Q: An aspartate on a helix of the target, a DUF1801 domain-containing protein from Paracoccaceae, meets both an arginine and a phenylalanine of an 84-residue minibinder.

The target sequence is: MSPRMPDAVAAAFAAFPDTAHARLDRARALIFALAEETGTGPLTETLKWGEPAYLTERTKSGTTIRLGLVSGAPAVLFNCQTTLVDSFRTDLPDVFQYSGNRALLLPYDPDEQALSLCLSRALTYHRGKRRI

The starting binder is: SRPLAAQMRGLDAAGFRRVHKRILRQSAFDTRRARRVKKKRSVQLFLLADQLALASGRRRQRALQRQIRQVLREMDRELRRLQQ

Backbone model:
């Protein structure tokens, strides 16, 4: 069960194109479900650069996840200074389209196990430093 | 030659990642069926490997290691079969 959005975040979600809402809402739901499963919550839900952002401020276990658009397409955005997107390209080649060192593009009907893997890596980023 | 199971004895998540890359290298052919096997098994593998990297308790770790070895064996077998 996803928490109630802060009003500012709800406004940011409402501003996304209609075609992006379902995928971004689903990604948000997965982020909160995974935080519960991994013990990385409670999350802070806020805005970063006008985009919904999810922070592990209490546990400090992960790195920030943002939800937004890349060239008009819905995407999950990661801190570009991390190894996250690099690890997705290496371990999950061709499962998603990846943009730069910061974005995973959300196709229609994404593989939710694969998406959950990527989101969990971000939420547990500092716990998983022994992954390689 | 040494069986794949023996090569995987005692590995951690990083070791399994290296075996995964070796299997991909040995099966470089690029058909639609091979791509489907590679995608499916890579997702299965890294779901388990990430859990292993974070797991506490020897019983859970050993269970995850057994599951990872099974995924890698099936991936290797399936790709070798397609290569014929």
């Amino acid at each position: 069960m996803s928490p109630r959005m802060p009003d500012a975040v709800a406004a940011a979600f409402a501003a996304f194109p209609d075609t992006a809402h379902a995928r971004l809402d689903r990604a948000r739901a997965l982020i909160f479900a995974l935080a519960e499963e991994t013990g990385t919550g409670p999350l802070t839900e806020t805005l970063k650069w006008g985009e919904p952002a999810y922070l592990t401020e209490r546990t400090k276990s992960g790195t920030t996840i943002r939800l937004g658009l890349v060239s008009g397409a819905p995407a999950v955005l990661f801190n570009c200074q991390t190894t996250l997107v690099d690890s997705f390209r290496t371990d999950l080649p061709d499962v998603f389209q990846y943009s730069g060192n910061r974005a995973l593009l959300l196709p229609y009907d994404p593989d939710e196990q694969a998406l959950s893997l990527c989101l969990s890596r971000a939420l547990t980023y500092h716990r998983g430093k022994r992954r390689i | 030659s040494r069986p794949l199971a023996a090569q995987m004895r005692g590995l951690d998540a990083a070791g399994f990642r290296r075996v995964h890359k070796r299997i991909l290298r040995q099966s470089a052919f690029d058909t639609r069926r091979a791509r489907r096997v590679k995608k499916k098994r890579s997702v299965q593998l890294f779901l388990l490997a990430d859990q292993l990297a974070l797991a506490s308790g020897r019983r859970r770790q050993r269970a995850l290691q057994r599951q990872i070895r099974q995924v890698l064996r099936e991936m290797d077998r399936e790709l070798r079969r397609l290569q014929q």

How do the two fit together?

A: That aspartate is target Asp91, which pairs with Arg17 on the binder's second helix. The binder's third helix supplies most other contacts. All structures and binding changes here are computational predictions rather than observations. Each trial mutates the parent, meaning the best binder so far, and is compared with it.

Q: The first trial changes valine 43 to methionine. The valine rests against target Gln113 and Ala114. What happens?

A: Predicted affinity decreases sharply, and no reliable binding pose emerges. The longer side chain may not fit where the compact valine does.

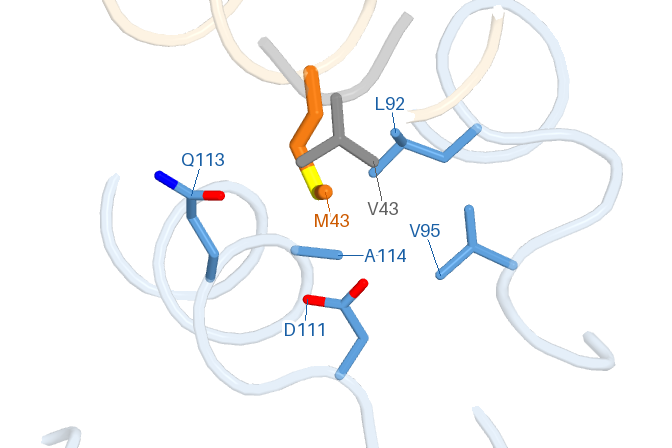
Valine 43 to methionine near target Gln113 and Ala114, with the old side chain gray, the new one orange and target residues blue. The close-ups each come from a single predicted structure, whose polar contacts are dashed; the text counts only contacts that most of the models share.

Q: What about phenylalanine 46 to tyrosine with alanine 53 to isoleucine? Phe46 lies against target Asp91, and Ala53 grazes target Arg131.

A: Predicted affinity is about unchanged, so the parent stays. Tyr46 still meets Asp91, while Ile53 contacts Arg131 and makes a backbone hydrogen bond with target Arg130. The two mutations could be neutral or could offset each other.

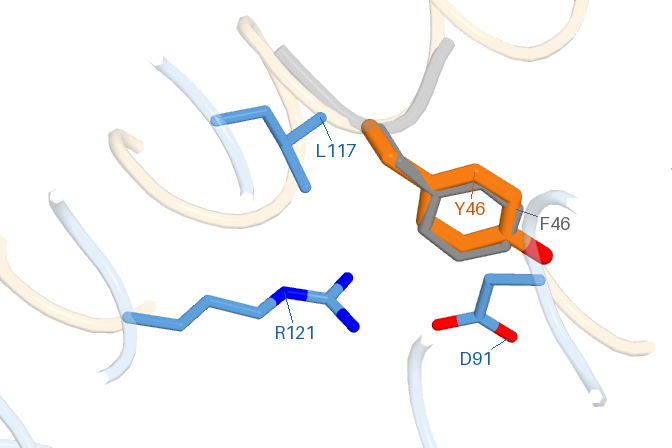
Phenylalanine 46 to tyrosine, with target Asp91, Leu117 and Arg121.

Q: And alanine 49 to leucine, at a third-helix position with no lasting target contact?

A: This variant outperforms in silico and becomes the parent. Leu49 makes no lasting contact either, so the interface does not explain the gain. It might improve the binder's own packing.

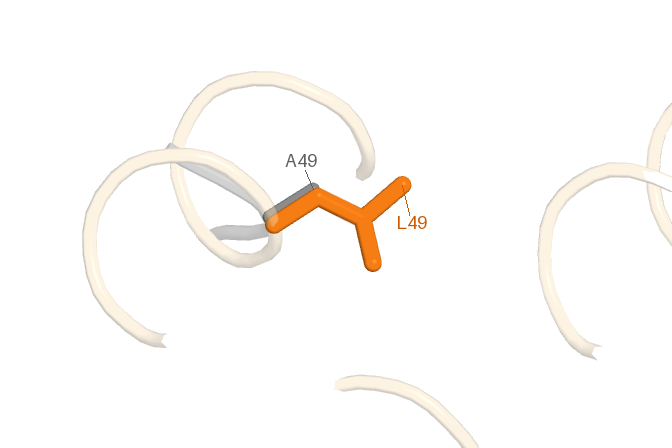
Alanine 49 to leucine, with no target residue close enough to show.

Q: Next come lysine 39 to arginine and leucine 47 to glycine. In this parent, Lys39 touches target Val95, and Leu47 sits against target Gln113 and Leu117.

A: Predicted affinity increases, and both mutations carry forward. Arg39 keeps the Val95 contact and adds a salt bridge to target Asp111, while Gly47 only brushes Leu117. Arginine's broad charged group suits a carboxylate partner, but the paired trial cannot assign the credit.

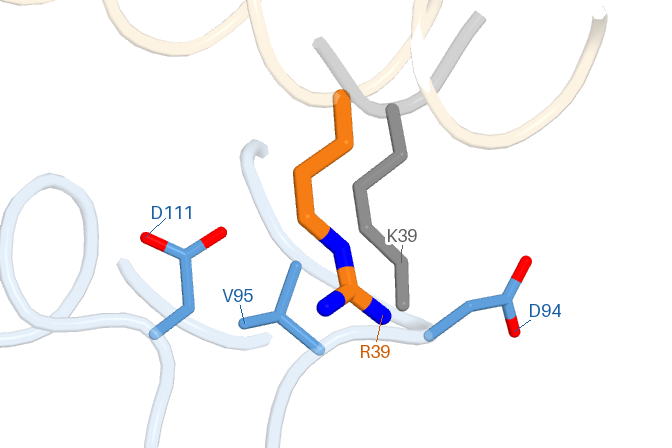
Lysine 39 to arginine, beside target Asp94, Val95 and Asp111.

Q: Binder Ser27 lies in a loop without a stable target contact. What does serine 27 to tyrosine do?

A: It performs about like the parent in silico and is not kept. The tyrosine finds no partner either. Binder Arg17 gains contact with target Ile132, including a hydrogen bond to its backbone, without evident benefit.

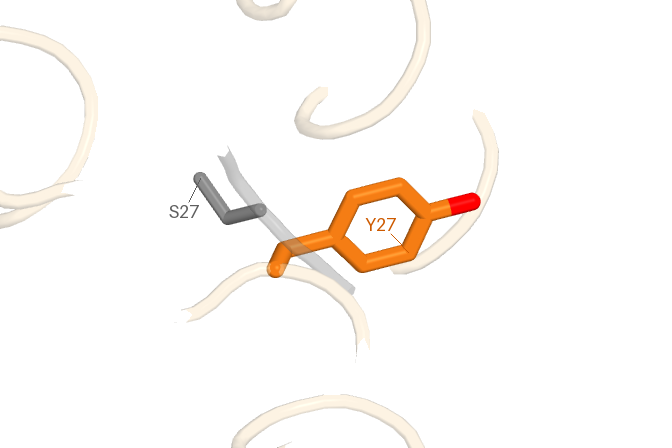
Serine 27 to tyrosine, with no target residue near enough to draw.

Q: Suppose leucine 4 to methionine accompanies arginine 39 to lysine. Leu4 has no regular target partner, while Arg39 engages target Val95 and Asp111.

A: Predicted affinity holds roughly level, and the parent keeps its place. Met4 stays off the interface, and Lys39 retains Val95 but loses the salt bridge. That bridge therefore seems dispensable with lysine here, unless the methionine compensates.

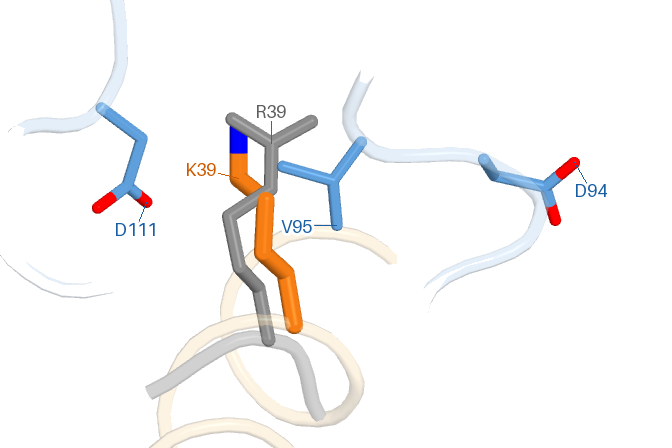
Arginine 39 to lysine, with target Asp94, Val95 and Asp111.

Q: How about arginine 39 to histidine plus leucine 54 to threonine? Arg39 has those same partners, and Leu54 leans on target Arg127.

A: The pair underperforms badly in silico, with no dependable pose. Histidine is shorter than arginine and mostly uncharged, while threonine offers less nonpolar surface than leucine and favors helices less. Either could be responsible.

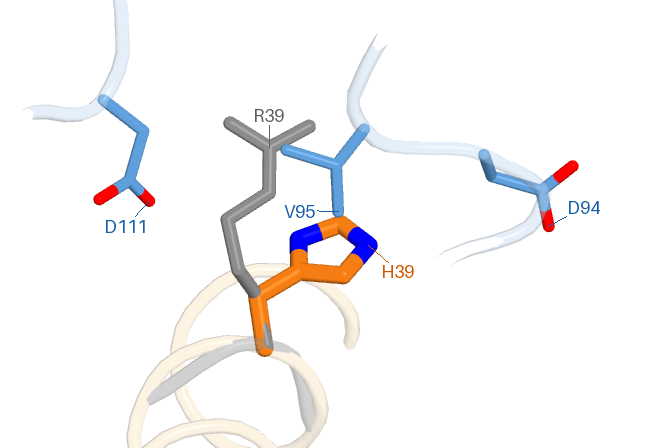
Arginine 39 to histidine, laid onto the parent's pose near target Asp94, Val95 and Asp111.

Q: Now take arginine 17 to leucine and phenylalanine 46 to leucine. Both original residues contact target Asp91, and Arg17 also lies near the like charge of target Arg121.

A: There is a large decrease in predicted affinity. Leu17 hardly reaches Asp91, while Leu46 contacts target Asp91, Leu92 and Arg121. The binder shifts, bringing its Leu24 onto target Pro93 and its Leu54 off target Arg127. Losing the Arg17 salt bridge may contribute, though neither mutation is isolated.

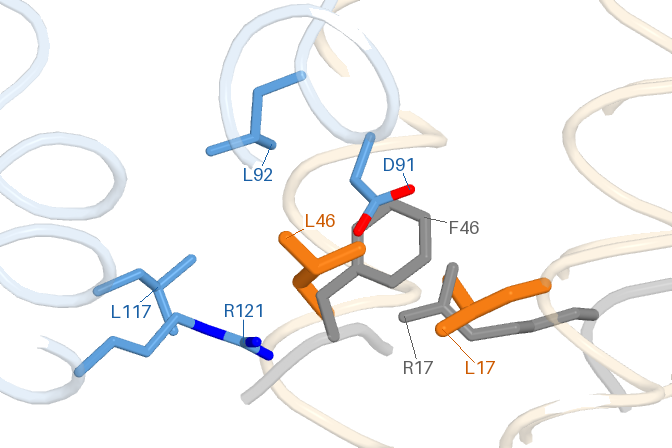
Arginine 17 to leucine and phenylalanine 46 to leucine, around target Asp91, Leu92 and Arg121.

Q: What follows from phenylalanine 46 to methionine with aspartate 50 to glycine? The ring meets target Asp91, and Asp50 forms a salt bridge with target Arg121.

A: In silico, the variant underperforms by a wide margin. Met46 touches target Asp91 and Leu92, but Gly50 has no steady partner. The pose moves, breaking binder Arg39's bridge to target Asp111 and binder Leu54's contact with target Arg127. Removing a charge pair and a flat ring together plausibly unsettles the helix's placement.

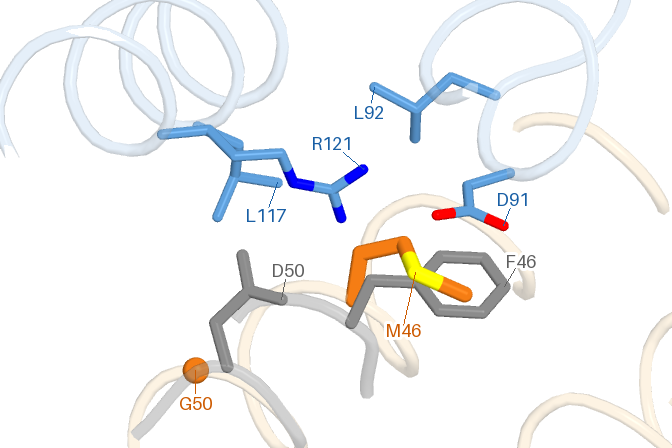
Phenylalanine 46 to methionine and aspartate 50 to glycine, near target Asp91, Leu92 and Arg121.

Q: And arginine 17 to serine alone, replacing the side chain that bridges to target Asp91 near target Arg121?

A: Predicted affinity decreases steeply. Ser17 makes no persistent contact, and the binder changes position. This single mutation suggests that the long reach to Asp91 helps orient the binder and outweighs any repulsion from Arg121.

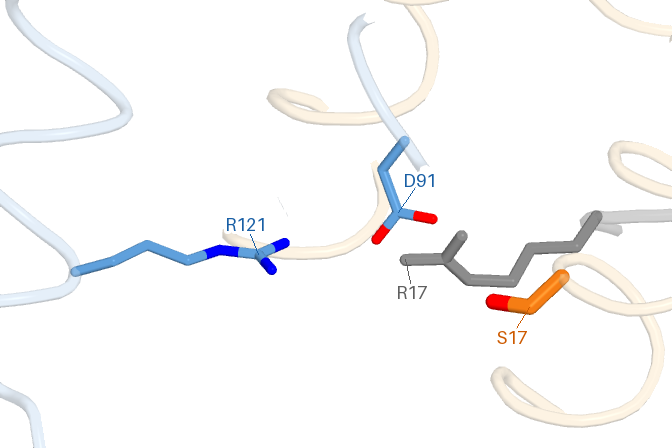
Arginine 17 to serine, with target Asp91 and Arg121.

Q: Another trial combines phenylalanine 46 to isoleucine with aspartate 50 to glutamate. The original residues face target Asp91 and Arg121, respectively.

A: It greatly underperforms the parent in silico. Ile46 touches target Asp91, Leu92 and Leu117, and Glu50 bridges to target Arg121 and Arg131. However, the pose shifts, again separating binder Arg39 from target Asp111 and binder Leu54 from target Arg127. The added local contacts seem to come at the expense of the overall fit.

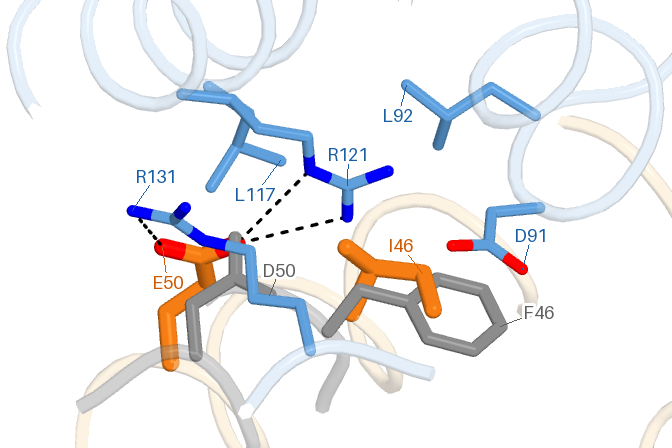
Phenylalanine 46 to isoleucine and aspartate 50 to glutamate, among target Asp91, Leu92, Leu117, Arg121 and Arg131.

Q: What does phenylalanine 46 to tyrosine do by itself, where the ring rests on target Asp91?

A: Predicted affinity decreases. Tyr46 keeps that contact, and binder Arg39 gains a hydrogen bond to the backbone of target Asp94, so the contacts offer no clear explanation. Partly burying the added hydroxyl may carry a cost.

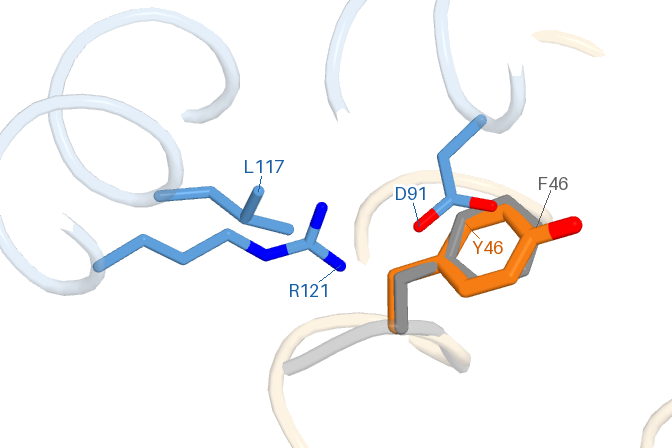
Phenylalanine 46 to tyrosine, beside target Asp91, Leu117 and Arg121.

Q: Consider leucine 45 to phenylalanine with glycine 47 to histidine. Leu45 has no consistent target contact, and Gly47 just skims target Leu117.

A: Together they outperform in silico, giving a new parent. His47 lies against target Ser116 and Leu117 and hydrogen-bonds to the backbone of target Gln113, while Phe45 stays off the target. Histidine may fill vacant space and steady the helix better than glycine, but Phe45 could also contribute.

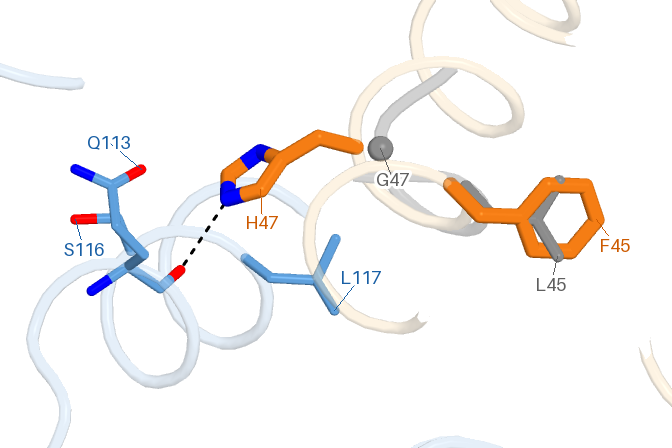
Leucine 45 to phenylalanine and glycine 47 to histidine, with target Gln113, Ser116 and Leu117.

Q: On that parent, how does arginine 39 to alanine fare? The arginine still contacts target Val95 and Asp111.

A: Predicted affinity decreases greatly, and the binder cannot be placed with confidence. Since lysine is tolerated earlier, this position probably needs a long, positive side chain to reach these acidic target loops.

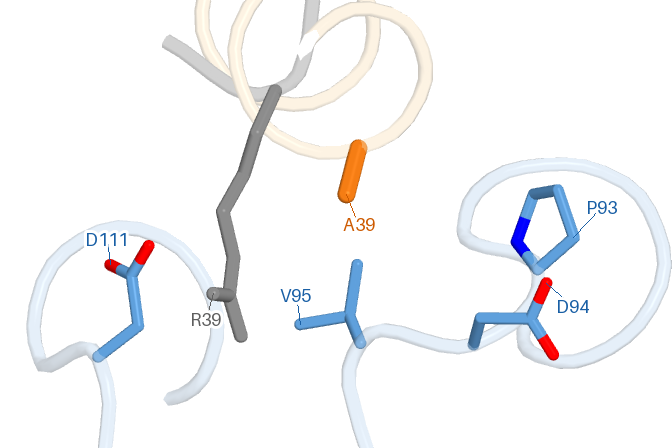
Arginine 39 to alanine, near target Pro93, Asp94, Val95 and Asp111.

Q: What about phenylalanine 46 to tyrosine with leucine 54 to glutamate? Phe46 meets target Asp91, and Leu54 now nestles against target Thr124 and Arg127.

A: This combination underperforms severely in silico. Tyr46 touches target Asp91 and Leu117, while Glu54 forms a salt bridge with Arg127 but loses Thr124. A charge pair may be a poor substitute for leucine's nonpolar packing, although the tyrosine may share the blame.

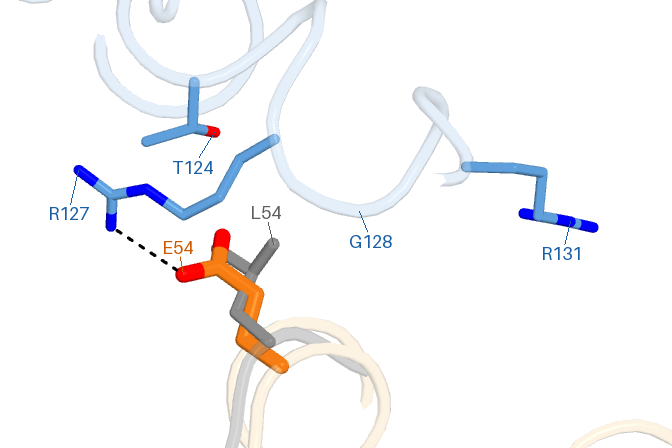
Leucine 54 to glutamate, with target Thr124, Arg127, Gly128 and Arg131.

Q: And arginine 17 to tyrosine with phenylalanine 46 to lysine, changing both partners of target Asp91?

A: The decrease in predicted affinity is large, and no trustworthy pose remains. A positive charge and an aromatic ring are both still present, which suggests that their placement matters.

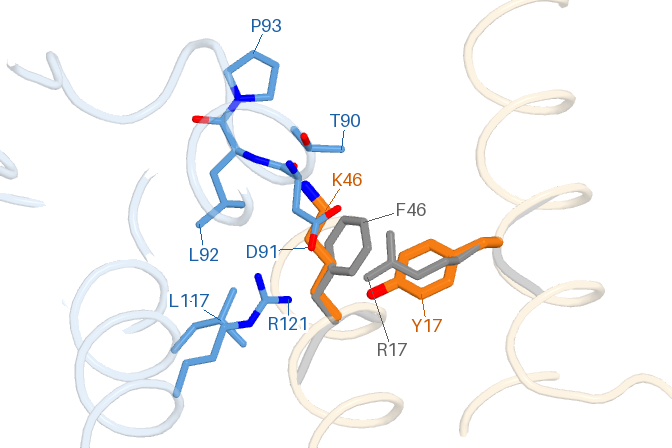
Arginine 17 to tyrosine and phenylalanine 46 to lysine, laid onto the parent's pose near target Asp91, Leu92 and Arg121.

Q: How does phenylalanine 46 to tyrosine alone behave in the parent carrying His47? The phenylalanine still lies on target Asp91.

A: It underperforms in silico and is set aside. Tyr46 contacts target Asp91 and Leu117 and even hydrogen-bonds to Asp91. That bond may not repay the cost of stripping water from the polar groups.

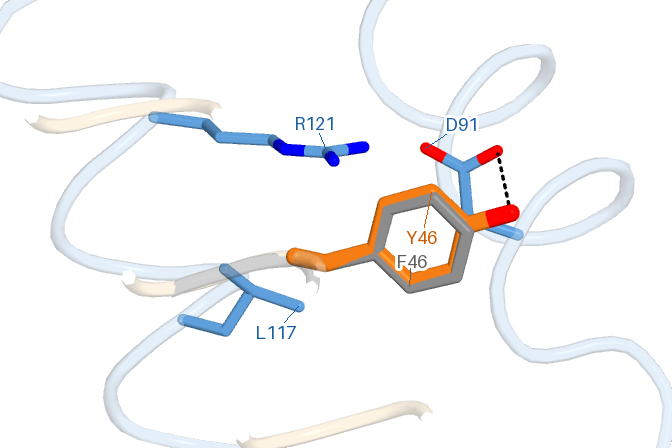
Phenylalanine 46 to tyrosine, shown with target Asp91, Leu117 and Arg121.

Q: Which design comes out best overall?

A: It carries lysine 39 to arginine, leucine 45 to phenylalanine, leucine 47 to histidine by way of glycine, and alanine 49 to leucine. It far outperforms the starting binder in silico, with a confidently predicted interface.

Its sequence is: SRPLAAQMRGLDAAGFRRVHKRILRQSAFDTRRARRVKRKRSVQFFHLLDQLALASGRRRQRALQRQIRQVLREMDRELRRLQQ

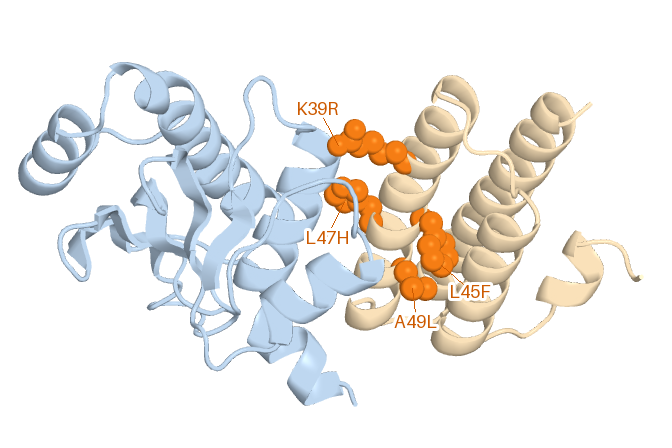
The whole final complex, with the target pale blue, the binder pale orange and side chains that differ from the start as orange spheres.

Q: What does this target want from a binder?

A: The predictions favor complementary charges at three binder positions. These are Arg17 for target Asp91, Asp50 for target Arg121, and arginine or apparently lysine at 39, near target Val95 and Asp111.

Along the binder's third helix, they favor compact Val43 against target Gln113 and Ala114, phenylalanine over tyrosine at 46, and nonpolar Leu54 against target Thr124 and Arg127. Binder His47 adds packing and a hydrogen bond to the target's backbone. Binder Leu49, and possibly Phe45, helps without steady target contact. The evidence for positions 45, 47, 50 and 54 comes only from paired mutations, so those preferences are less certain.

The predictions argue against short, uncharged replacements at binder positions 17 and 39, methionine at 43, and new local contacts that displace the rest of the interface.